The starting design is an antibody Fv directed at the twitching motility protein PilT from Bacillota.

Target: MIKIIYGAKGSGKTKKIIEMANDSIAKELGDIVFIADTSRYIHEIKYQIRFTNTKESNIKSEDGFIGFIQGMQEANYDIRLFFIDGLARMIGKSIAEMKSCFDRLIQISNKTEATFVLTISEDYEKLPDFIKQFIDKKD

Starting design: VH: QVQLVQSGAEVKKPGASVKVSCKASGYNFILYQIHWVRQAPGQGLEWMGYIRTFSGSTKYNEKFRGKATMTSDTSASTAYMELSSLRSDDTAVYYCARLDDLETYFDYWGQGTTVTVSS VL: DIVMTQSPSTLSASVGDRVTITCKASQDIVYVLAWYQQKPGKAPKLLISDASTRQSGVPSRFSGSGSGTEFTLTISSLQPDDFATYFCQQLRKLPYTFGQGTKLEIK

Co-folded model of the target and the binder:
């Protein structure tokens, strides 16, 4: 499954994804991975969650990001949850330019039954349609 | 508002099959798992399994593997459960339930479908 | 499978009474437990999630507590609308399992 936390910069997305990650420890039997482009908030993430800073891993392309996820899963088939904060900054592209990356994440999610929770720094109206399919209707 | 509306009561003979529907409204169907729970007359609740509505992948309680088949139709926002080779001990009320946005608790339930298997 | 054991199976009480229903898990479920109320011919209604979190619209006389393997549902002052069957459910580990139920009857 793909889950999206969206909203303009400063709307509390990072706090929300950290809370979801920490809360998932009691509720998830598999391993949990948190991927970010900064270590600024690593102290807010419980030690049971594997934290990765992509700047330290030199991940800066869509292919690199997907390869990193697949490499982690090849080493550990029990990863059930990925929390990803800052994907657009990590890659240097707008989310709208990343349709093929999300198609690959969907394929990985369907094959492995892993869930990917991602933050996106955009208001709903500006989200591309391939992202809107993952957002609940709350009109 | 969120609703799960199930198909009507069914009376079947042993050996037949039945397909129960669960139509969802008021939310984005592909974002939430649909679980099935049965309740035999005068008895407690048993979890039967779930379907991930986006991918169509399923997981079954081992007790119901081979008995129940769970599917969904995303264009109709409807989940289905088919029970095969019905026996008298399959007589029960069958509920669909939605797993919440945190994927932990059943926040909305269908009204239930009574399936009666009698000779 | 994690076995959920409720006690008592049947409870007779009067309006205004304080009642307590206990649920024991055969394995550590941390706090991943729900309480449901079910009236005849109706679907279960979620009362309590995460062992102690009251759902919206649930009266404050309902409270839950516990962690690990022992959990309680308490109704502080029983009302006529509270006579029903109550179930606990663990959702820590598949298959998700329910307690056998506690039928709360008017005395």
């Amino acid at each position: 499954m793909i889950k999206i936390i969206y909203g303009a910069k400063g709307s509390g997305k990072t706090k929300k994804i950290i809370e979801m990650a920490n809360d998932s420890i009691a509720k998830e039997l598999g391993d949990i991975v948190f991927i970010a482009d900064t270590s600024r908030y690593i102290h807010e993430i419980k030690y049971q969650i594997r934290f990765t800073n992509t700047k330290e891993s030199n991940i800066k392309s869509e292919d690199g990001f997907i390869g990193f996820i697949q490499g982690m899963q090849e080493a550990n088939y029990d990863i059930r949850l990925f929390f990803i904060d800052g994907l657009a900054r990590m890659i240097g592209k707008s989310i709208a330019e990343m349709k093929s990356c999300f198609d690959r994440l969907i394929q990985i999610s369907n094959k492995t039954e892993a869930t990917f929770v991602l933050t996106i720094s955009e208001d709903y109206e500006k989200l591309p349609d391939f992202i809107k399919q993952f957002i609940d209707k709350k009109d | 508002q969120v609703q799960l509306v199930q198909s009507g009561a069914e009376v079947k003979k042993p050996g037949a099959s039945v397909k129960v529907s669960c139509k969802a409204s008021g939310y984005n169907f592909i974002l939430y798992q649909i679980h099935w729970v049965r309740q035999a007359p005068g008895q407690g609740l048993e979890w039967m399994g779930y379907i991930r509505t986006f991918s169509g992948s399923t997981k079954y309680n081992e007790k119901f593997r081979g008995k129940a088949t769970m599917t969904s139709d995303t264009s109709a926002s409807t989940a289905y459960m088919e029970l095969s080779s019905l026996r008298s001990d399959d007589t029960a009320v069958y509920y669909c339930a939605r797993l919440d946005d945190l994927e932990t608790y059943f926040d909305y339930w269908g009204q239930g479908t009574t399936v009666t298997v009698s000779s | 499978d994690i076995v959920m054991t409720q006690s008592p199976s049947t409870l007779s009480a009067s309006v205004g009474d304080r009642v307590t229903i206990t649920c024991k898990a055969s394995q550590d479920i941390v706090y991943v437990l729900a309480w449901y109320q079910q009236k005849p011919g109706k679907a279960p209604k979620l009362l309590i999630s995460d062992a102690s979190t009251r759902q919206s619209g649930v009266p404050s006389r309902f409270s839950g507590s516990g962690s690990g393997t022992e959990f309680t549902l308490t109704i502080s002052s029983l009302q006529p609308d509270d006579f029903a069957t109550y179930f606990c459910q663990q959702l820590r580990k598949l298959p998700y399992t329910f307690g056998q139920g506690t039928k709360l009857e008017i005395k």

Numbering runs sequentially along each chain. The first two VH loops rest against target Gln133 to Asp136, Ile106 and Asn110. The third reaches target Lys3 and Lys27, while VL gathers around target Ala26. Every structure and effect on binding described here comes from computation rather than experiment. Each mutant is compared with the best design so far, called the parent sequence.

## Mutant 1

VH Gln33 has no steady contact, and VH Ser57 grazes target Glu113. How does the binder fare after changing glutamine 33 to aspartate and serine 57 to phenylalanine?

Result: It probably outperforms the starting design by far, and becomes the parent sequence. Phe57 lies against Glu113, Asp33 brushes target Met1, and VH Asp100 and Asp101 gain salt bridges to target Lys3. Added packing and charge pairing may both help, though neither change is tested alone.

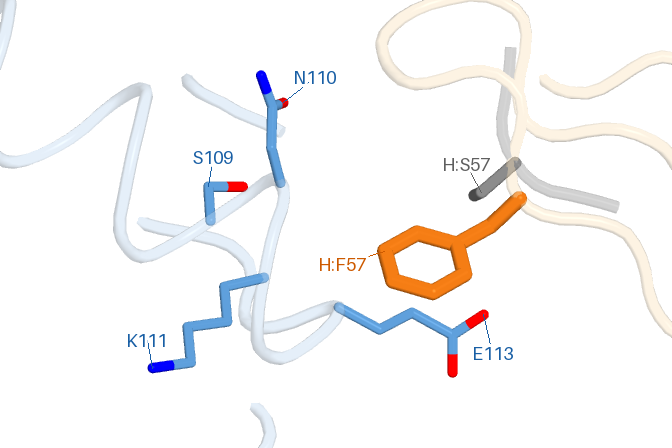
VH serine 57 (gray) to phenylalanine (orange), with target Asn110 and Glu113 in blue. Throughout, dashed lines are the polar contacts of just the one model drawn; the text goes by what most predictions agree on, which may be fewer bonds.

## Mutant 2

VH Phe57 rests on target Glu113, while VL Leu94 has no lasting contact. Is binding preserved, improved or reduced by changing phenylalanine 57 to serine and leucine 94 to threonine?

Result: Predicted binding is greatly reduced, so the parent sequence stays. No reliable pose emerges. Losing the ring may matter in this setting, but the VL change could also contribute.

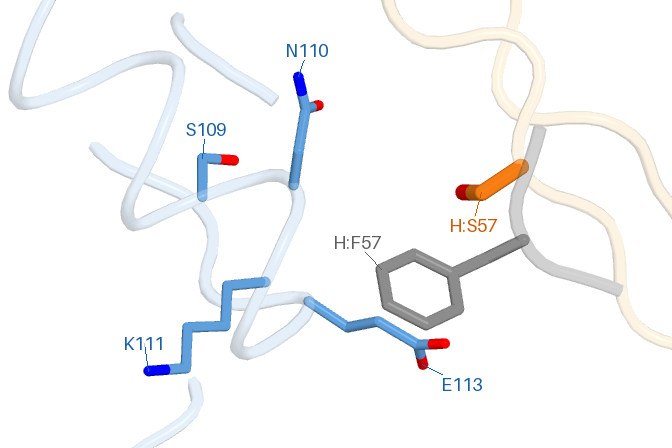
VH phenylalanine 57 to serine, beside target Asn110 and Glu113.

## Mutant 3

VH Tyr32 skims target Asp136. VL Arg92 hydrogen-bonds to the backbone of target Ala26 and pairs with target Glu28. Does changing tyrosine 32 to aspartate and arginine 92 to proline weaken binding?

Result: Yes, it is predicted to be much weaker, and both changes are dropped. The pose is uncertain. Proline cannot supply arginine's bonds, and the new aspartate may repel Asp136.

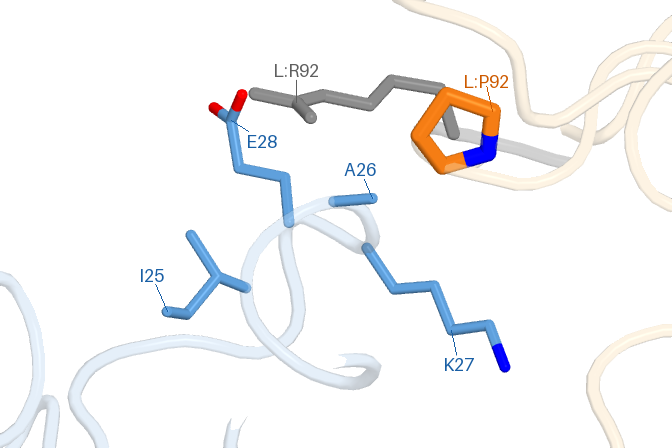
VL arginine 92 to proline, laid onto the parent's pose near target Ala26 and Glu28.

## Mutant 4

VH Asn28 hydrogen-bonds to target Gln133, Ile135 and Asp136, and VH Phe57 meets target Glu113. VH Ile30 brushes target Met1 and Gln133, as VL Lys93 does target Glu28. What follows from changing asparagine 28 to lysine, isoleucine 30 to arginine, phenylalanine 57 to asparagine and lysine 93 to tyrosine?

Result: The mutant probably falls far below the parent sequence and is set aside. It cannot be placed confidently, but losing Asn28's side-chain bonds is one plausible cost.

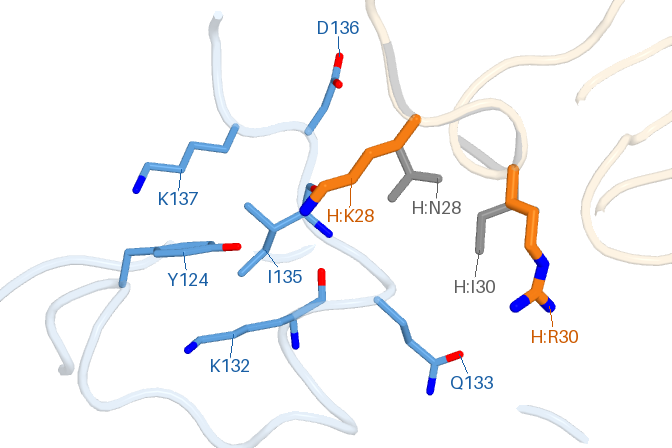
VH asparagine 28 to lysine and isoleucine 30 to arginine, laid onto the parent's pose near target Gln133, Ile135 and Asp136.

## Mutant 5

VH Leu31 lies along target Phe134 to Asp136, and VH Tyr50 hydrogen-bonds to target Glu113. Does binding hold, rise or fall on changing leucine 31 to asparagine and tyrosine 50 to lysine?

Result: It is predicted to hold roughly steady, and the parent sequence stays. Asn31 keeps Phe134 and bonds to Asp136 and, through its backbone, target Lys3. These bonds may offset Lys50's loss of contact.

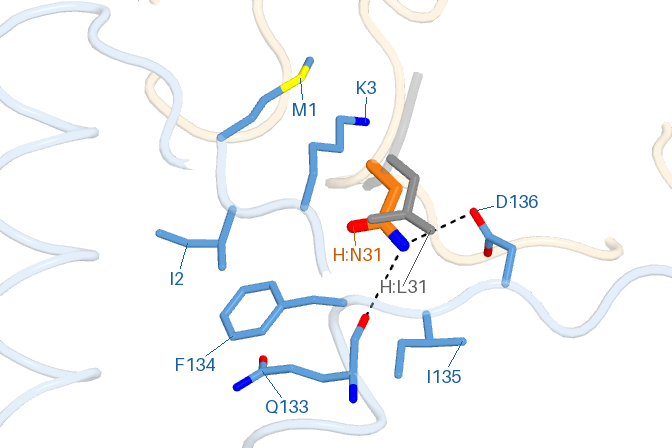
VH leucine 31 to asparagine, near target Lys3, Phe134 and Asp136.

## Mutant 6

VH Leu99 has no stable contact, while VH Thr104 touches and hydrogen-bonds to target Lys27. Does changing leucine 99 to alanine and threonine 104 to valine make a weaker binder?

Result: No, a stronger one is predicted, and it becomes the parent sequence. Val104 meets target Lys27 and Leu29, VH Leu102 reaches target Phe83, and Ala99 stays out of contact. Replacing a hydroxyl with a methyl plausibly suits this hydrophobic patch, although Ala99 could act indirectly.

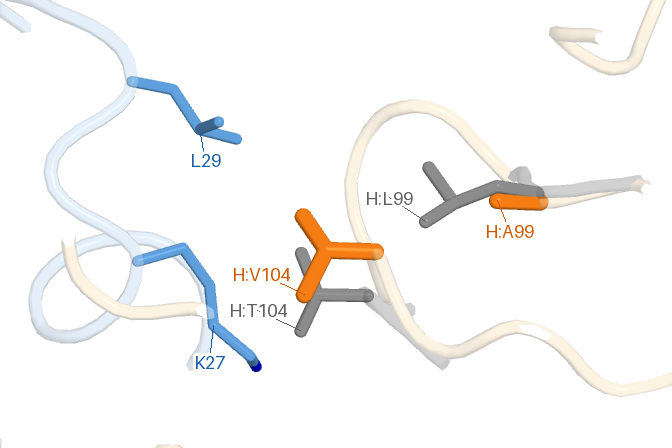
VH threonine 104 to valine and leucine 99 to alanine, with target Lys27 and Leu29.

## Mutant 7

VH Tyr27 grazes target Asp136, and VH Phe57 leans on target Glu113. How does changing tyrosine 27 to asparagine and phenylalanine 57 to tryptophan affect the binder?

Result: It probably matches the parent sequence, which is retained. Asn27 remains peripheral. Trp57 keeps the packing and bonds to the backbone of target Asn110, suggesting room for a larger ring without clear benefit.

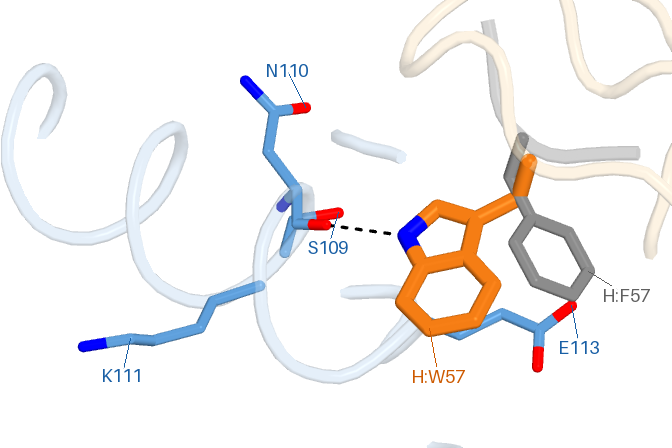
VH phenylalanine 57 to tryptophan, beside target Asn110 and Glu113.

## Mutant 8

VH Leu102 nestles among target Lys3, Leu81 and Phe83, and VL Val32 contacts target Ala26 and Lys27. Is binding preserved, improved or reduced by changing leucine 102 to valine and valine 32 to isoleucine?

Result: Computed binding is sharply reduced, and neither change is kept. Ile32 holds the same partners, but Val102 retains only Lys3. The shorter side chain probably cannot reach the hydrophobic residues on the target's strands.

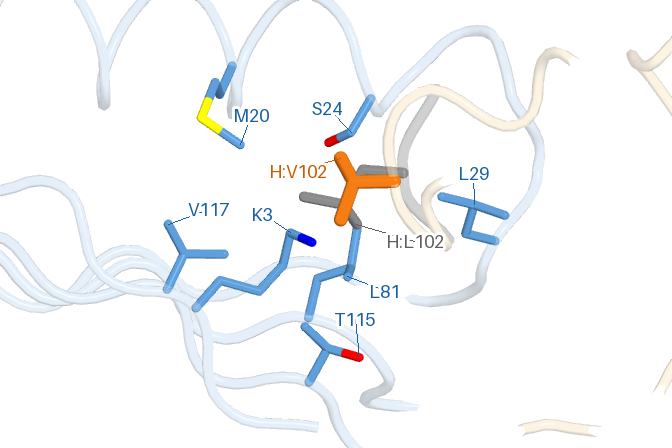
VH leucine 102 to valine, near target Lys3, Leu81 and Val117.

## Mutant 9

VH Phe54 sits among target Met1, Ile2, Ile106 and Phe134, while VL Lys93 skims target Glu28. Does changing phenylalanine 54 to asparagine and lysine 93 to tyrosine weaken binding?

Result: Yes, weaker binding is expected, so the parent sequence stays. Tyr93 meets target Leu29. Asn54 keeps Met1 but trades its other partners for hydrogen bonds to target Ser109 and Asn110, which probably cannot replace the ring's hydrophobic packing.

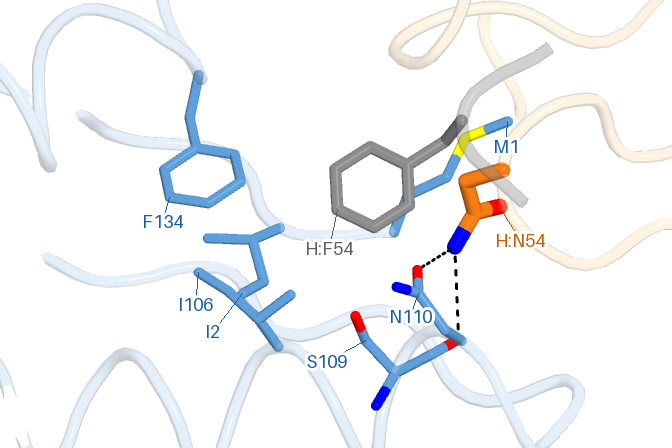
VH phenylalanine 54 to asparagine, among target Met1, Ile2, Ile106, Asn110 and Phe134.

## Mutant 10

VH Asp101 touches target Met1, pairs with Lys3 and bonds to Thr115. VH Phe57 rests on target Glu113, VH Glu103 grazes target Lys27, and VH Ala99 lacks steady contact. How does the binder fare after changing phenylalanine 57 to serine, alanine 99 to leucine, aspartate 101 to valine and glutamate 103 to leucine?

Result: It probably outperforms the parent sequence, which it replaces. Val101 lies against Met1, Leu103's backbone bonds to Lys27, and Leu99 stays out of contact. Glu113 gains a hydrogen bond from Ser57 and a salt bridge from VH Arg52. A more hydrophobic third loop may help, and these polar contacts may explain why serine is tolerated here despite mutant 2.

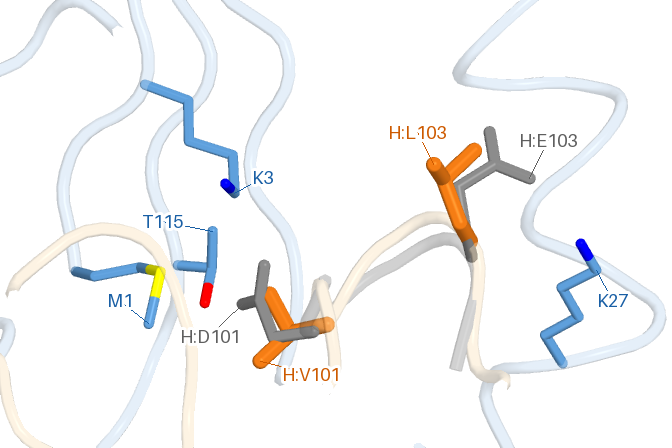
VH aspartate 101 to valine and glutamate 103 to leucine, with target Met1, Lys3, Lys27 and Thr115.

## Mutant 11

VH Leu99 has no regular target partner, and VL Val30 contacts target Ala26. Is binding preserved, improved or reduced by changing leucine 99 to alanine and valine 30 to serine?

Result: Modelled binding is about preserved, and the parent sequence stays. Ser30 only brushes Ala26. Ala99 makes no steady contact, but VH Leu102 and Val104 regain target Phe83 and Leu29, respectively, perhaps balancing the losses.

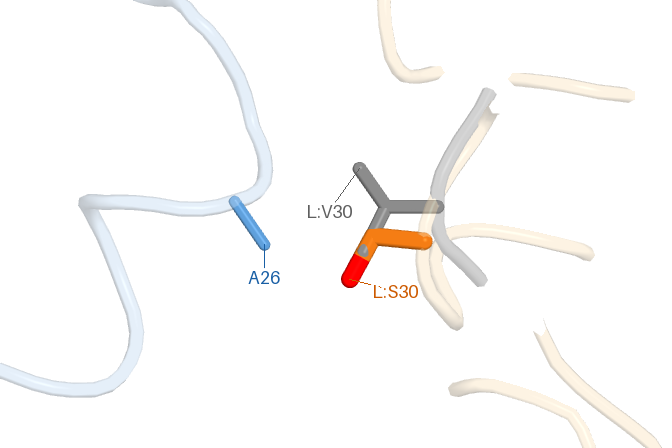
VL valine 30 to serine, beside target Ala26.

## Mutant 12

VH Asn28 bonds to target Gln133, Ile135 and Asp136, and VH Ser55 meets target Asn110 and Glu113. VH Asp100 pairs with target Lys3, and VH Val101 touches target Met1. Does changing asparagine 28 to glycine, serine 55 to threonine, aspartate 100 to leucine and valine 101 to tyrosine weaken binding?

Result: Yes, it is predicted to be far weaker, and all four are dropped. Tyr101 adds contacts with target Leu29, Leu81 and Thr115, but Gly28 loses the hydrogen bonds, Thr55 loses Glu113, and Leu100 loses the salt bridge. The polar losses probably outweigh the extra packing.

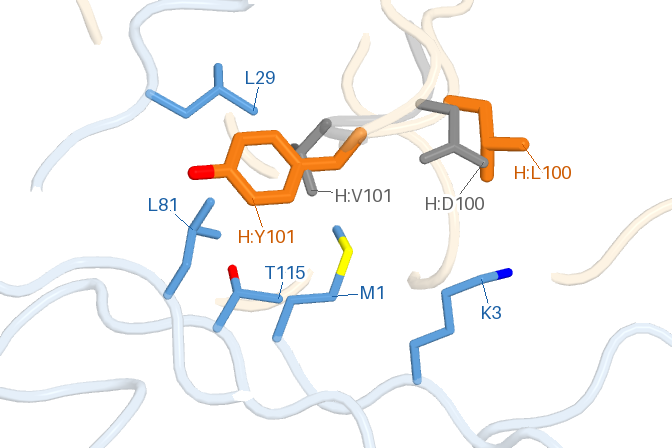
VH valine 101 to tyrosine and aspartate 100 to leucine, near target Met1, Lys3, Leu29 and Leu81.

## Mutant 13

VH Val101 and Val104 contact target Met1 and Lys27, respectively, while VL Val30 and Tyr31 rest on target Ala26. What follows from changing valine 101 to aspartate, valine 104 to threonine, valine 30 to lysine and tyrosine 31 to serine?

Result: The mutant probably underperforms the parent sequence by a wide margin and is set aside. Asp101 trades Met1 for a bond to target Thr115, and Ser31 loses Ala26, while Thr104 and Lys30 keep their partners. Reduced hydrophobic contact is a likely cause.

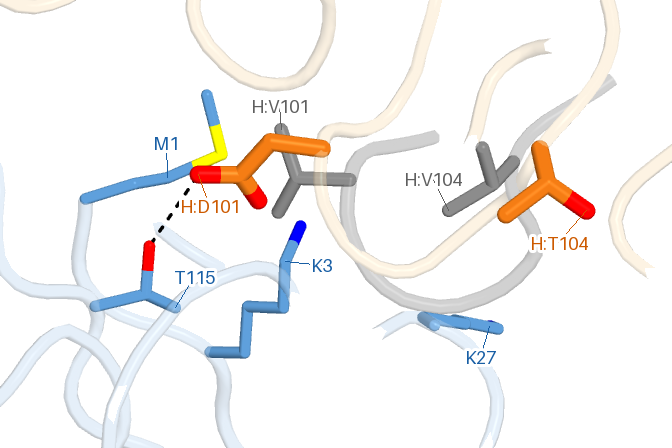
VH valine 101 to aspartate and valine 104 to threonine, with target Met1, Lys27 and Thr115.

## Mutant 14

VH Asp33 grazes target Met1, and the VH Leu103 backbone bonds to target Lys27. VL Val30 meets target Ala26, and VL Leu94 lacks steady contact. Does binding hold, rise or fall on changing aspartate 33 to glutamate, leucine 103 to glutamate, valine 30 to serine and leucine 94 to tyrosine?

Result: Predicted binding falls, so the parent sequence stays. Glu103 keeps the backbone bond, and the other new residues make only glancing contacts. VH Phe54 loses target Met1 and Ile2, a possible cause that cannot be traced to one change.

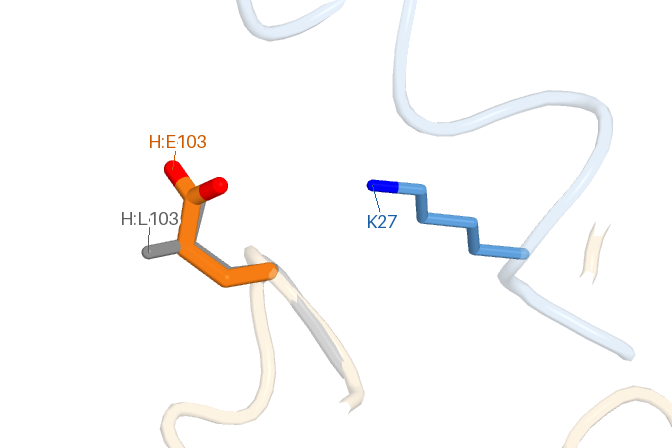
VH leucine 103 to glutamate, beside target Lys27.

## The final design and its target

Mutant 10 is the best overall, with a confidently modelled interface and far better predicted binding than the start. It differs from the start by VH Asp33, Val101, Leu103 and Val104.

Final design: VH: QVQLVQSGAEVKKPGASVKVSCKASGYNFILYDIHWVRQAPGQGLEWMGYIRTFSGSTKYNEKFRGKATMTSDTSASTAYMELSSLRSDDTAVYYCARLDVLLVYFDYWGQGTTVTVSS VL: DIVMTQSPSTLSASVGDRVTITCKASQDIVYVLAWYQQKPGKAPKLLISDASTRQSGVPSRFSGSGSGTEFTLTISSLQPDDFATYFCQQLRKLPYTFGQGTKLEIK

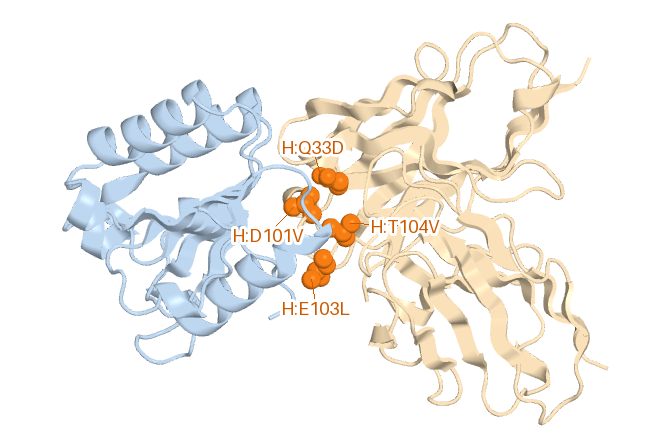
The final complex, with the target pale blue, the binder pale orange and side chains that differ from the start as orange spheres.

The predictions favor a hydrophobic center: VH Phe54 against target Met1, Ile2, Ile106 and Phe134, VH Leu102 reaching target Leu81 and Val117, and valines at VH 101 and 104. Around it, they favor polar partners: VH Asn28 for the backbone of target Gln133 and Ile135, VH Asp100 for target Lys3, and VL Arg92 for the backbone of target Ala26, a residue that VL Tyr31 also covers. Target Glu113 accepts either a ring at VH 57 or a polar network, depending on the surrounding sequence.

They disfavor shortening VH Leu102, making the center polar, or removing those polar partners. Because every mutant combines changes, each preference remains an inference.